# An antibody Fv against the cysteine loop of a 2Fe-2S ferredoxin domain

A loop rich in glycine and cysteine gives an antibody few large side chains to grip, and much of its exposed chemistry is backbone. Here such a loop lay among acidic and basic residues, so a binder had to accommodate small nonpolar surfaces, peptide groups and charges of both signs. The target was a 2Fe-2S ferredoxin-type domain-containing protein from the PVC group.

Target sequence: MATCKVTFLPANVTVEVDPDDLPQRSEGEPGSLLDIALHNAVEIQHACGGNGVCGTCMVFIEAGMENLSETTEDELDTLQRRPDNATNSRLACQAVVKGDVTVRVPE

Starting Fv: VH: QVQLVESGGGVVQPGRSLRLSCAASGFWFDLPLLHWVRQAPGKGLEWVALIIRDGPKTYYSDSVKGRFTISRDNSKNTLYLQLKSLRPDDTAVYYCVGFEVDEYFHFYSHWGQGTLVTVSS VL: DIQMTQSPSSLSASIGDRVTITCRASRHIGKSLNWYQHKPGRAPKLLIYEASNLQAGVPSRFSGSGSGTDFTFTISSLQPEDFATYYCQQVGRGGLAFGGGTKVDIK

A model of the two together, with the target as the first chain:
Amino acid sequence: MATCKVTFLPANVTVEVDPDDLPQRSEGEPGSLLDIALHNAVEIQHACGGNGVCGTCMVFIEAGMENLSETTEDELDTLQRRPDNATNSRLACQAVVKGDVTVRVPE
Amino acid sequence: QVQLVESGGGVVQPGRSLRLSCAASGFWFDLPLLHWVRQAPGKGLEWVALIIRDGPKTYYSDSVKGRFTISRDNSKNTLYLQLKSLRPDDTAVYYCVGFEVDEYFHFYSHWGQGTLVTVSS
Amino acid sequence: DIQMTQSPSSLSASIGDRVTITCRASRHIGKSLNWYQHKPGRAPKLLIYEASNLQAGVPSRFSGSGSGTDFTFTISSLQPEDFATYYCQQVGRGGLAFGGGTKVDIK
Repeated sequence: MATCKVTFLPANVTVEVDPDDLPQRSEGEPGSLLDIALHNAVEIQHACGGNGVCGTCMVFIEAGMENLSETTEDELDTLQRRPDNATNSRLACQAVVKGDVTVRVPE
Repeated sequence: QVQLVESGGGVVQPGRSLRLSCAASGFWFDLPLLHWVRQAPGKGLEWVALIIRDGPKTYYSDSVKGRFTISRDNSKNTLYLQLKSLRPDDTAVYYCVGFEVDEYFHFYSHWGQGTLVTVSS
Repeated sequence: DIQMTQSPSSLSASIGDRVTITCRASRHIGKSLNWYQHKPGRAPKLLIYEASNLQAGVPSRFSGSGSGTDFTFTISSLQPEDFATYYCQQVGRGGLAFGGGTKVDIK
């Protein structure tokens, strides 16, 4: 029904997404930050192909963490592979958008 | 260091079944992405199946979906591919392939030598 | 599923020539694309990962570039040992897609 805004930093790209009209096939979980980024030409590294096992798609959530799908135990294990893992870290390939969110992509 | 060795190939008649095995040796490690890839004679490489981690998530190419089953036994460091209802166009060398990304984000692919499956009368 | 269109399907070149092979993805895949060398009777060998990163031990005459949908693989000065078939390969969620391959014959 209602669209939500996904903002990617530092690129400063804001995309409106309808969470009820997600693509059928995508590079990460359907409706994930990775999928939205790639559909909008925002590059996020995803060496494992968006399968949630490598940690290269880690991003920082600057606002709207509560508007993302829950972090699974498998995602937490993968995030811990990053030395820069923080409490606001998510795997872009696993974090499904449910509302407004602001995302910082590590350079 | 890591070696992948396929076995179980052979000549079988159409409609029959085979089970391929891929044994891993070397360092203790848990390869999170394990694939089967095949190459038919005179053709290119074709992806067949994927198992992620412990195996709840599995994926298959459309050409084998419903006929092939990928599985792994981590206690034996072994990947399997069960091939059912084999057809002549399943004739190929079958490779097992492991992908990993290390702590420095270097990508690695580990390939076995392949095992030949021939489906003919 | 993602389709990878690789061209040319074959080429003949002399030692010392510059060889260029291209792949086009049917949709945006970021840089999640690898290049392999495959010689008869051997397993495929990874040359380039994530579009442009040279694998350890691979000669610097091999290179890759591109992102999104259009990717290029180059051998700057063809050597006798470079006779092989080359494949691009997308690493995706739930699978891989290979290009059709390019057979490089040395005159």

All structures and outcomes here were computed, with binding judged by a model's score for the predicted interface and never by experiment. Residues are numbered sequentially along each chain, without an antibody numbering scheme. Binder residues are marked heavy or light, and each design was made from and compared with the incumbent, the best design up to that point.

## The cysteine loop

The first design combined heavy Val101Arg with light Val91Ser and ranked worse than the starting Fv. Heavy Val101 in CDR-H3 had rested against target Cys54, with its backbone hydrogen-bonded to target Arg81. Arginine still reached Cys54 and bonded to its backbone, but the Arg81 bond disappeared. In CDR-L3, serine gave up the valine's close fit against target Cys48 and Gly49. Either loss could have mattered.

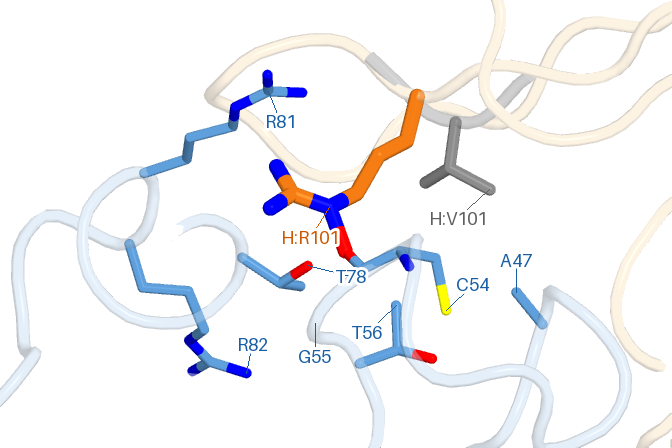
Heavy Val101Arg near target Cys54 and Arg81, with the old side chain in gray, the new one in orange and target residues in blue. Here and below, any dashes link polar atoms that lie close in one sampled model; the discussion ignores those that don't recur across predictions.

Heavy Ile52Gln with light Gly92Asn was also inferior by the score. The CDR-H2 glutamine turned a nonpolar contact with target Asn51 into a hydrogen bond, but light position 92 lost its backbone bond to that same residue. Heavy Arg53 also let go of target Val53, Asp74 and Thr78. Glycine may have allowed CDR-L3 a closer approach than asparagine could.

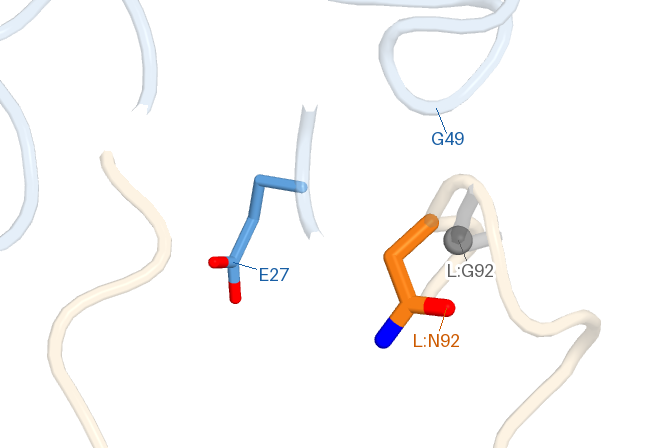
Light Gly92Asn beside target Glu27 and Gly49.

## Around target Asp74 and His46

Pairing heavy Arg53Gly with light Ser32Gly was predicted to be damaging. The arginine had lain against target Val53 and Asp74 and hydrogen-bonded to Thr78 and the Gly52 backbone, none of which glycine sustained. In CDR-L1, removing the serine side chain left only a glancing contact with target His46. A new bond from light Gln90 to target Glu27 evidently did not compensate.

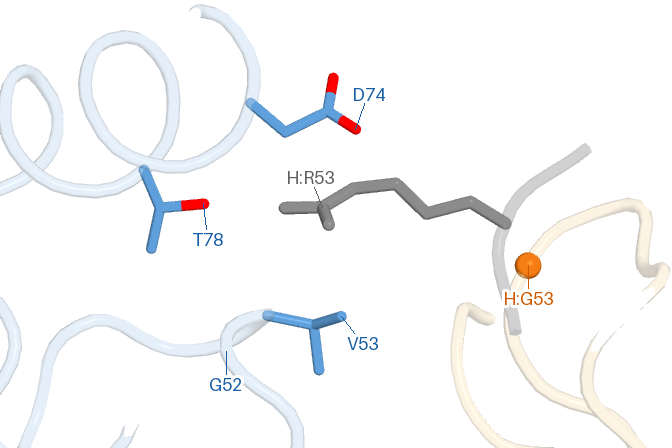
Heavy Arg53Gly with target Gly52, Val53, Asp74 and Thr78.

Light Ile29Val and Ser32Lys together ranked worse. Lysine kept contact with target His46 and extended to Gly49, but light position 29 lost its backbone hydrogen bond to His46. Extra reach was apparently a poor exchange for that bond.

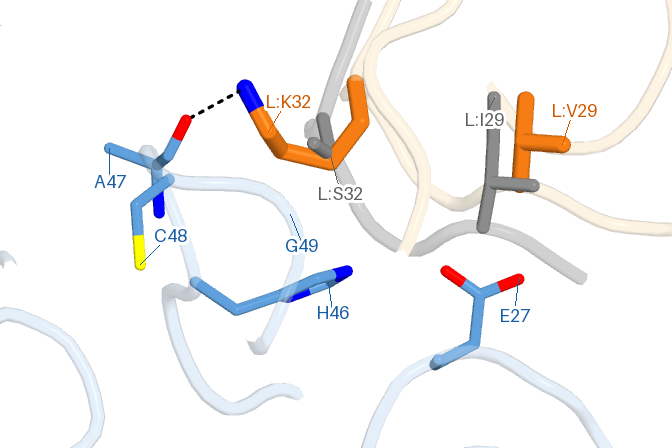
Light Ser32Lys and Ile29Val near target Glu27, His46 and Gly49.

The design carrying heavy Gly55Arg and light Gly30Ser ranked better and became the incumbent. Neither glycine had engaged the target firmly. Heavy Arg55 formed a salt bridge with the helical target residue Asp74, while heavy Arg53 withdrew from Asp74 and Thr78. Light Ser30 hydrogen-bonded to the backbone of target Ile44, and light Arg93 added bonds to target Ser26 and Glu27. Both new side chains had found complementary partners, though their contributions could not be separated.

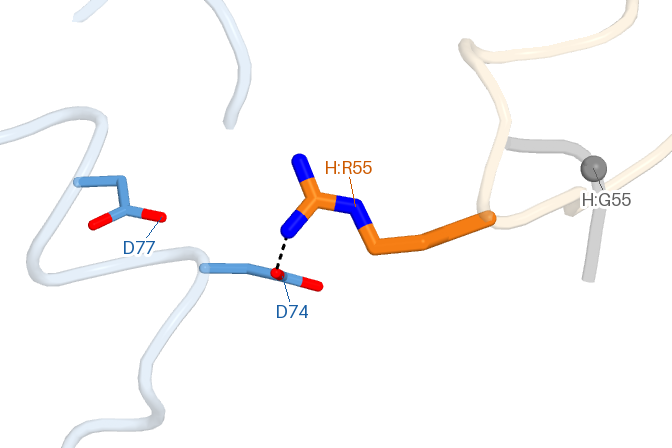
Heavy Gly55Arg beside target Asp74 and Asp77.

## CDR-L1 and the CDR3 loops

Heavy Val101Asn, introduced with light His28Met, Ser30Trp and Gln90Tyr, scored below the new incumbent. Tryptophan spread over target Glu27, Leu38 and His39 and bonded to the Leu38 backbone, while tyrosine bonded to Glu27. However, the serine's bond to target Ile44 vanished, methionine abandoned the histidine's contacts with target Leu38 and Ala41, and light Ser32 lost target His46. Heavy Asn101 also dropped the bond to target Arg81. The bulky ring may have disturbed how CDR-L1 sat.

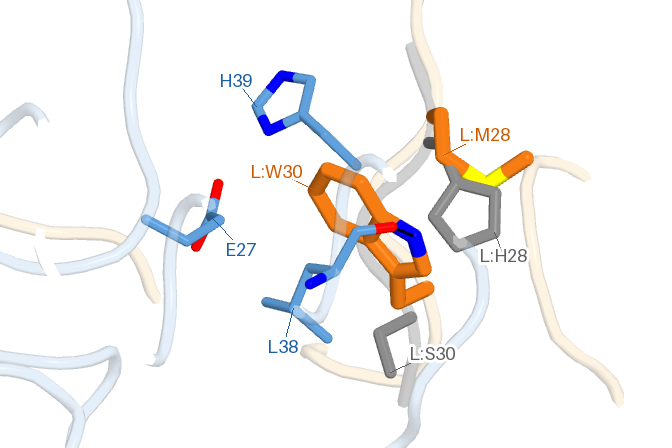
Light Ser30Trp and His28Met near target Glu27, Leu38 and His39, with the old binder laid onto the new pose.

A design with heavy Phe105Gly and light Ser30Gly, Lys31Tyr and Val91Gln ranked worse. It removed the CDR-H3 ring that had covered target Gly55, Thr56 and Arg82, along with the serine's bond to target Ile44. Light Tyr31 gained contact with target Glu43, and light Gln91 stayed against target Cys48. Elsewhere, the salt bridge between heavy Lys57 and target Glu29 broke, and heavy Val101 lost its bond to target Arg81.

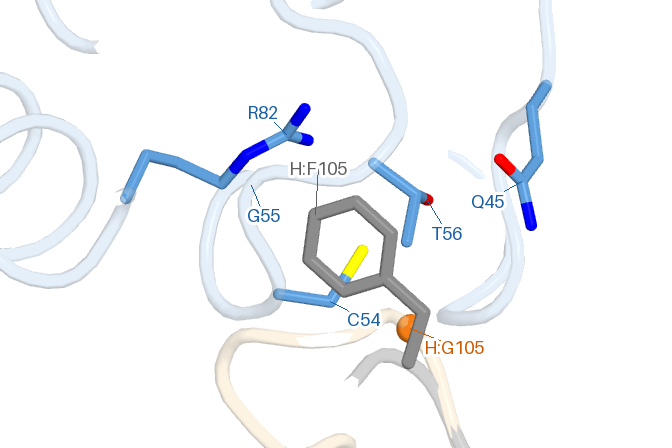
Heavy Phe105Gly with target Gly55, Thr56 and Arg82.

Light Ser30Phe with Arg93Ile was far inferior by the score, and the pose shifted. Light Arg93 had formed a salt bridge with target Glu29 and hydrogen bonds with Ser26, Glu27, Gly28 and Gly49. Isoleucine merely leaned against target Gly28 and Gly50, offering this acidic stretch no countercharge. Phenylalanine, like tryptophan earlier, traded the bond to target Ile44 for contact with Glu27, Leu38 and His39.

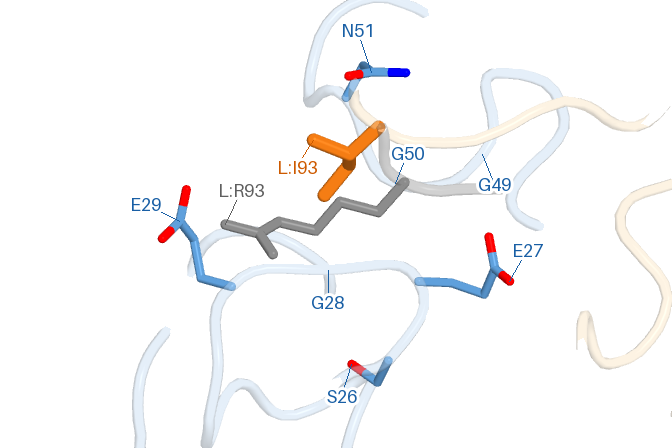
Light Arg93Ile beside target Ser26 to Glu29 and Gly49 to Asn51.

## The acidic rim and target His46

Heavy Arg55Lys and Lys57Val, combined with light Ser32Phe and Glu50Arg, ranked far worse. The model could not place this Fv reliably, so its contacts could not be read. The original residues had supplied salt bridges to target Asp74 and Glu29 from the heavy chain, and hydrogen bonds to target His46 and Gln45 from the light chain. Altering all these anchors together may have left the orientation poorly defined.

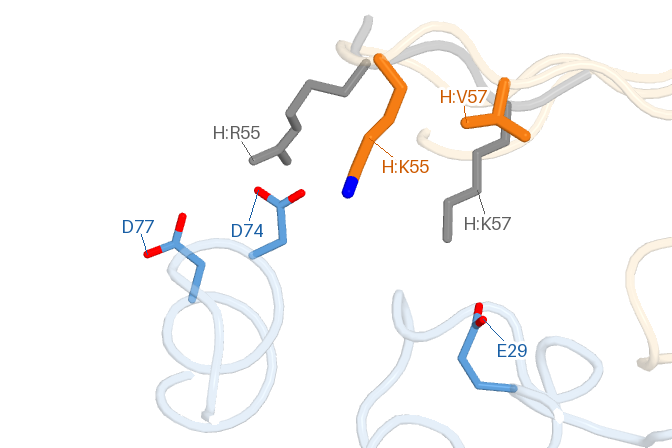
Heavy Arg55Lys and Lys57Val near target Glu29, Asp74 and Asp77, with the variant laid onto the earlier design's pose.

Heavy Asp30Ser and Phe107Leu with light Ser32Asn and Val91Asn were predicted to be advantageous, and all were carried into the next incumbent. Light Asn32 kept the bond to the backbone of target His46 and added another to that residue. Light Asn91 exchanged contact with target Cys48 for a bond to the Ala47 backbone. Short amides suit exposed peptide groups, which plausibly explained the gain. The heavy changes showed no obvious benefit, since position 30 stayed clear of the target and Leu107 loosened the contact with target Ala47.

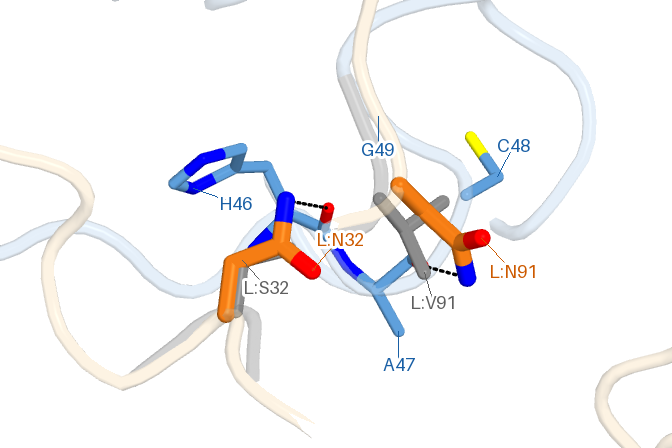
Light Ser32Asn and Val91Asn along target His46, Ala47, Cys48 and Gly49.

Against this incumbent, heavy Val101Ile and Glu103Lys with light Asn32Asp and Arg93Asn ranked worse. Isoleucine preserved the valine's contacts and added target Ala47, aspartate kept the bonds to target His46, and lysine made no lasting contact. The clearest loss was at light position 93, where asparagine retained the backbone pairing with target Gly49 and bonded to Glu27, but gave up Gly28 and the Glu29 salt bridge.

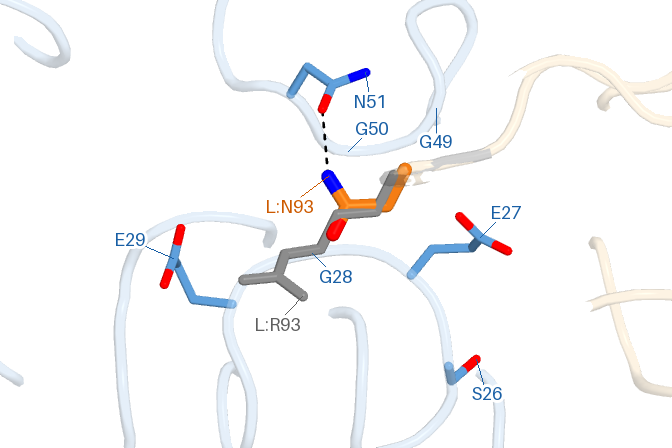
Light Arg93Asn near target Glu27, Gly28, Glu29 and Gly49.

The combination of heavy Leu33Gly with light Ile29Thr, Glu50Lys and Gly92Asp was predicted to be severely damaging. Glycine removed the CDR-H1 leucine's cover over target Cys48 and Val53. Light Asp92 lost the backbone bond to target Asn51 and brought a negative charge close to target Glu27, probably a repulsive pairing. Light Lys50 slipped off target Ala47, while light position 29 remained marginal.

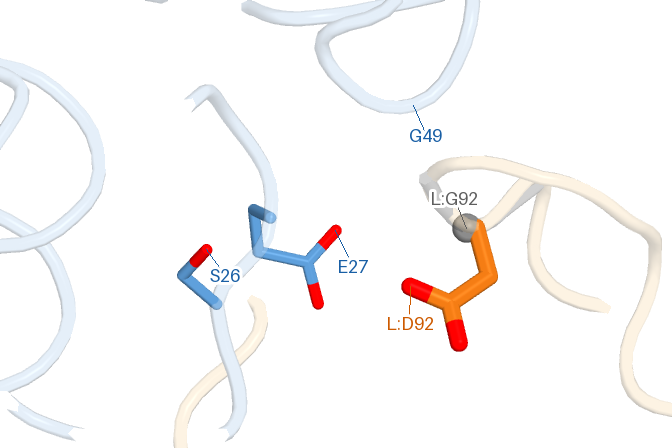
Light Gly92Asp beside target Ser26, Glu27 and Gly49.

## From target Cys48 to Arg82

Heavy Ile52Phe, Phe105Gly and Leu107Phe with light Ser30Gly were predicted to be tolerated, ranking about level with the incumbent, which was kept. Heavy Phe52 touched target Val53 as well as Asn51, whereas heavy Phe107 only grazed target Ala47. The glycines gave up the ring contact with target Thr56 and Arg82 and the bond to target Ile44. Either the new Val53 contact offset these losses, or they mattered less than their appearance suggested.

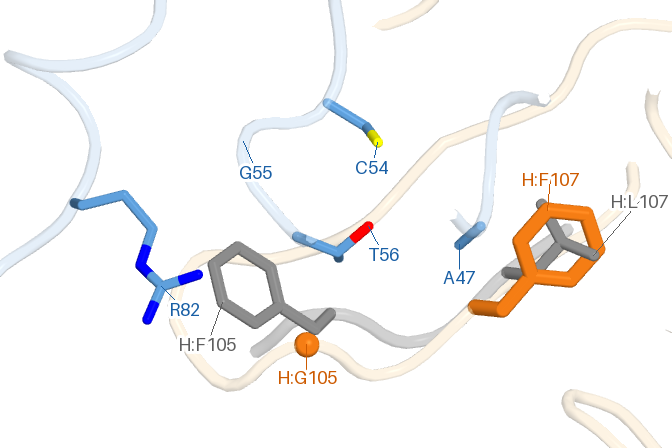
Heavy Phe105Gly and Leu107Phe near target Ala47, Thr56 and Arg82.

Heavy Val101His with light Arg93Lys scored lower. Histidine lost both the contact with target Cys54 and the bond to Arg81. Lysine kept the salt bridge to target Glu29 but not the bond to the Gly28 backbone, and the bond to target Asn51 passed from light position 92 to 93. Preserving the positive charge was not enough in this pairing.

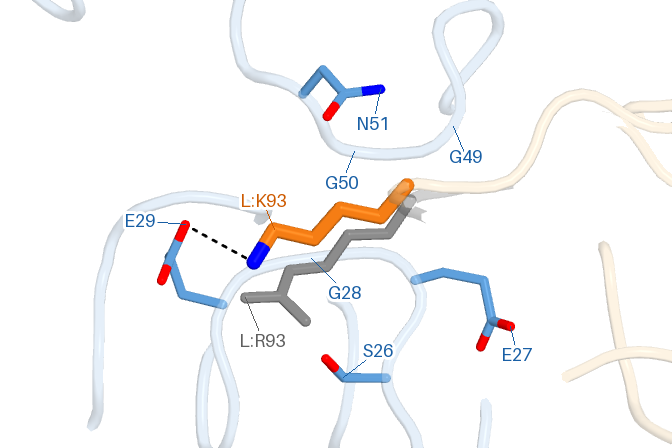
Light Arg93Lys with target Gly28, Glu29, Gly49 and Asn51.

Heavy Leu33Lys and Glu103Ser, together with light Arg27Asn and Ile29Val, ranked worse. Lysine stayed against target Val53 and hydrogen-bonded to Asn51 and the Cys48 backbone, but partly burying its charge may have been costly. Light Asn27 lost the arginine's contact with target Arg25, and light Gly92 lost its bond to target Asn51. The other changed positions had little contact before or after.

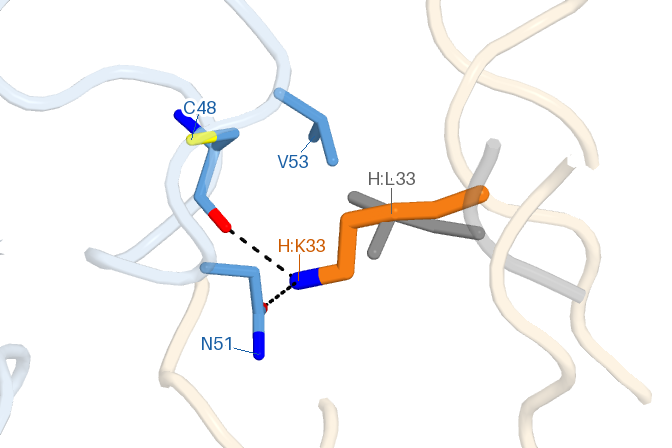
Heavy Leu33Lys among target Cys48, Asn51 and Val53.

Heavy Asp102Ser and Phe105Tyr with light Gln90Leu and Asn91Gln proved inferior by the score. Both heavy replacements gained hydrogen bonds to target Arg81, although tyrosine left Thr56. Light Leu90 lost a faint contact with target Glu27. The longer amide at light position 91 touched target Cys48 but no longer bonded to the Ala47 backbone, suggesting that side-chain length mattered there.

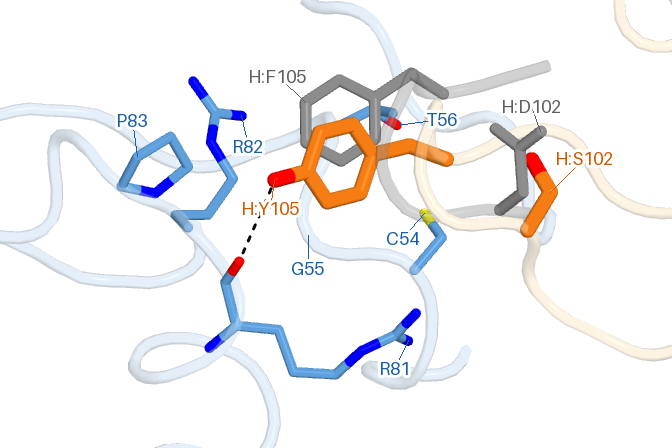
Heavy Phe105Tyr and Asp102Ser near target Thr56, Arg81 and Arg82.

## The resulting interface

The best design overall carried heavy Asp30Ser, Gly55Arg and Phe107Leu with light Gly30Ser, Ser32Asn and Val91Asn. It ranked far better than the starting Fv, and its interface was predicted with confidence.

Final Fv: VH: QVQLVESGGGVVQPGRSLRLSCAASGFWFSLPLLHWVRQAPGKGLEWVALIIRDRPKTYYSDSVKGRFTISRDNSKNTLYLQLKSLRPDDTAVYYCVGFEVDEYFHLYSHWGQGTLVTVSS VL: DIQMTQSPSSLSASIGDRVTITCRASRHISKNLNWYQHKPGRAPKLLIYEASNLQAGVPSRFSGSGSGTDFTFTISSLQPEDFATYYCQQNGRGGLAFGGGTKVDIK

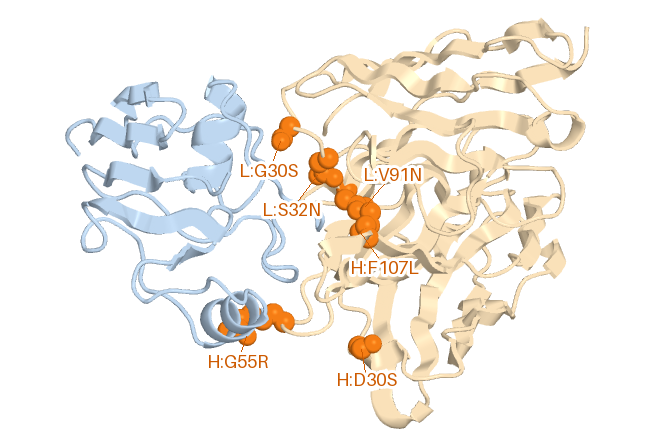
The final complex, with the target in pale blue, the binder in pale orange and side chains that differ from the start as orange spheres.

Every design combined several changes, so preferences at single positions remain inferences. The predictions favored short polar side chains along the target's exposed backbone: light Ser30 at Ile44, Asn32 at His46 and Asn91 at Ala47. They favored arginine facing the acidic rim, with heavy Arg55 at target Asp74 and light Arg93 at target Glu29. Over the cysteine loop they favored modest aliphatic residues, heavy Leu33 on target Cys48 and Val53 and heavy Val101 on target Cys54, with light Gly92 bonding to target Asn51. Heavy Phe105 and light Ser30 appeared negotiable, since one design lost both without a clear penalty.

The predictions disfavored designs with aromatic bulk at light position 30, a side chain at light 92 (especially an acid near target Glu27), a positive charge replacing light Glu50, or any tested substitute for light Arg93, heavy Leu33 or heavy Val101. New contacts generally scored poorly when they came at the cost of existing backbone hydrogen bonds.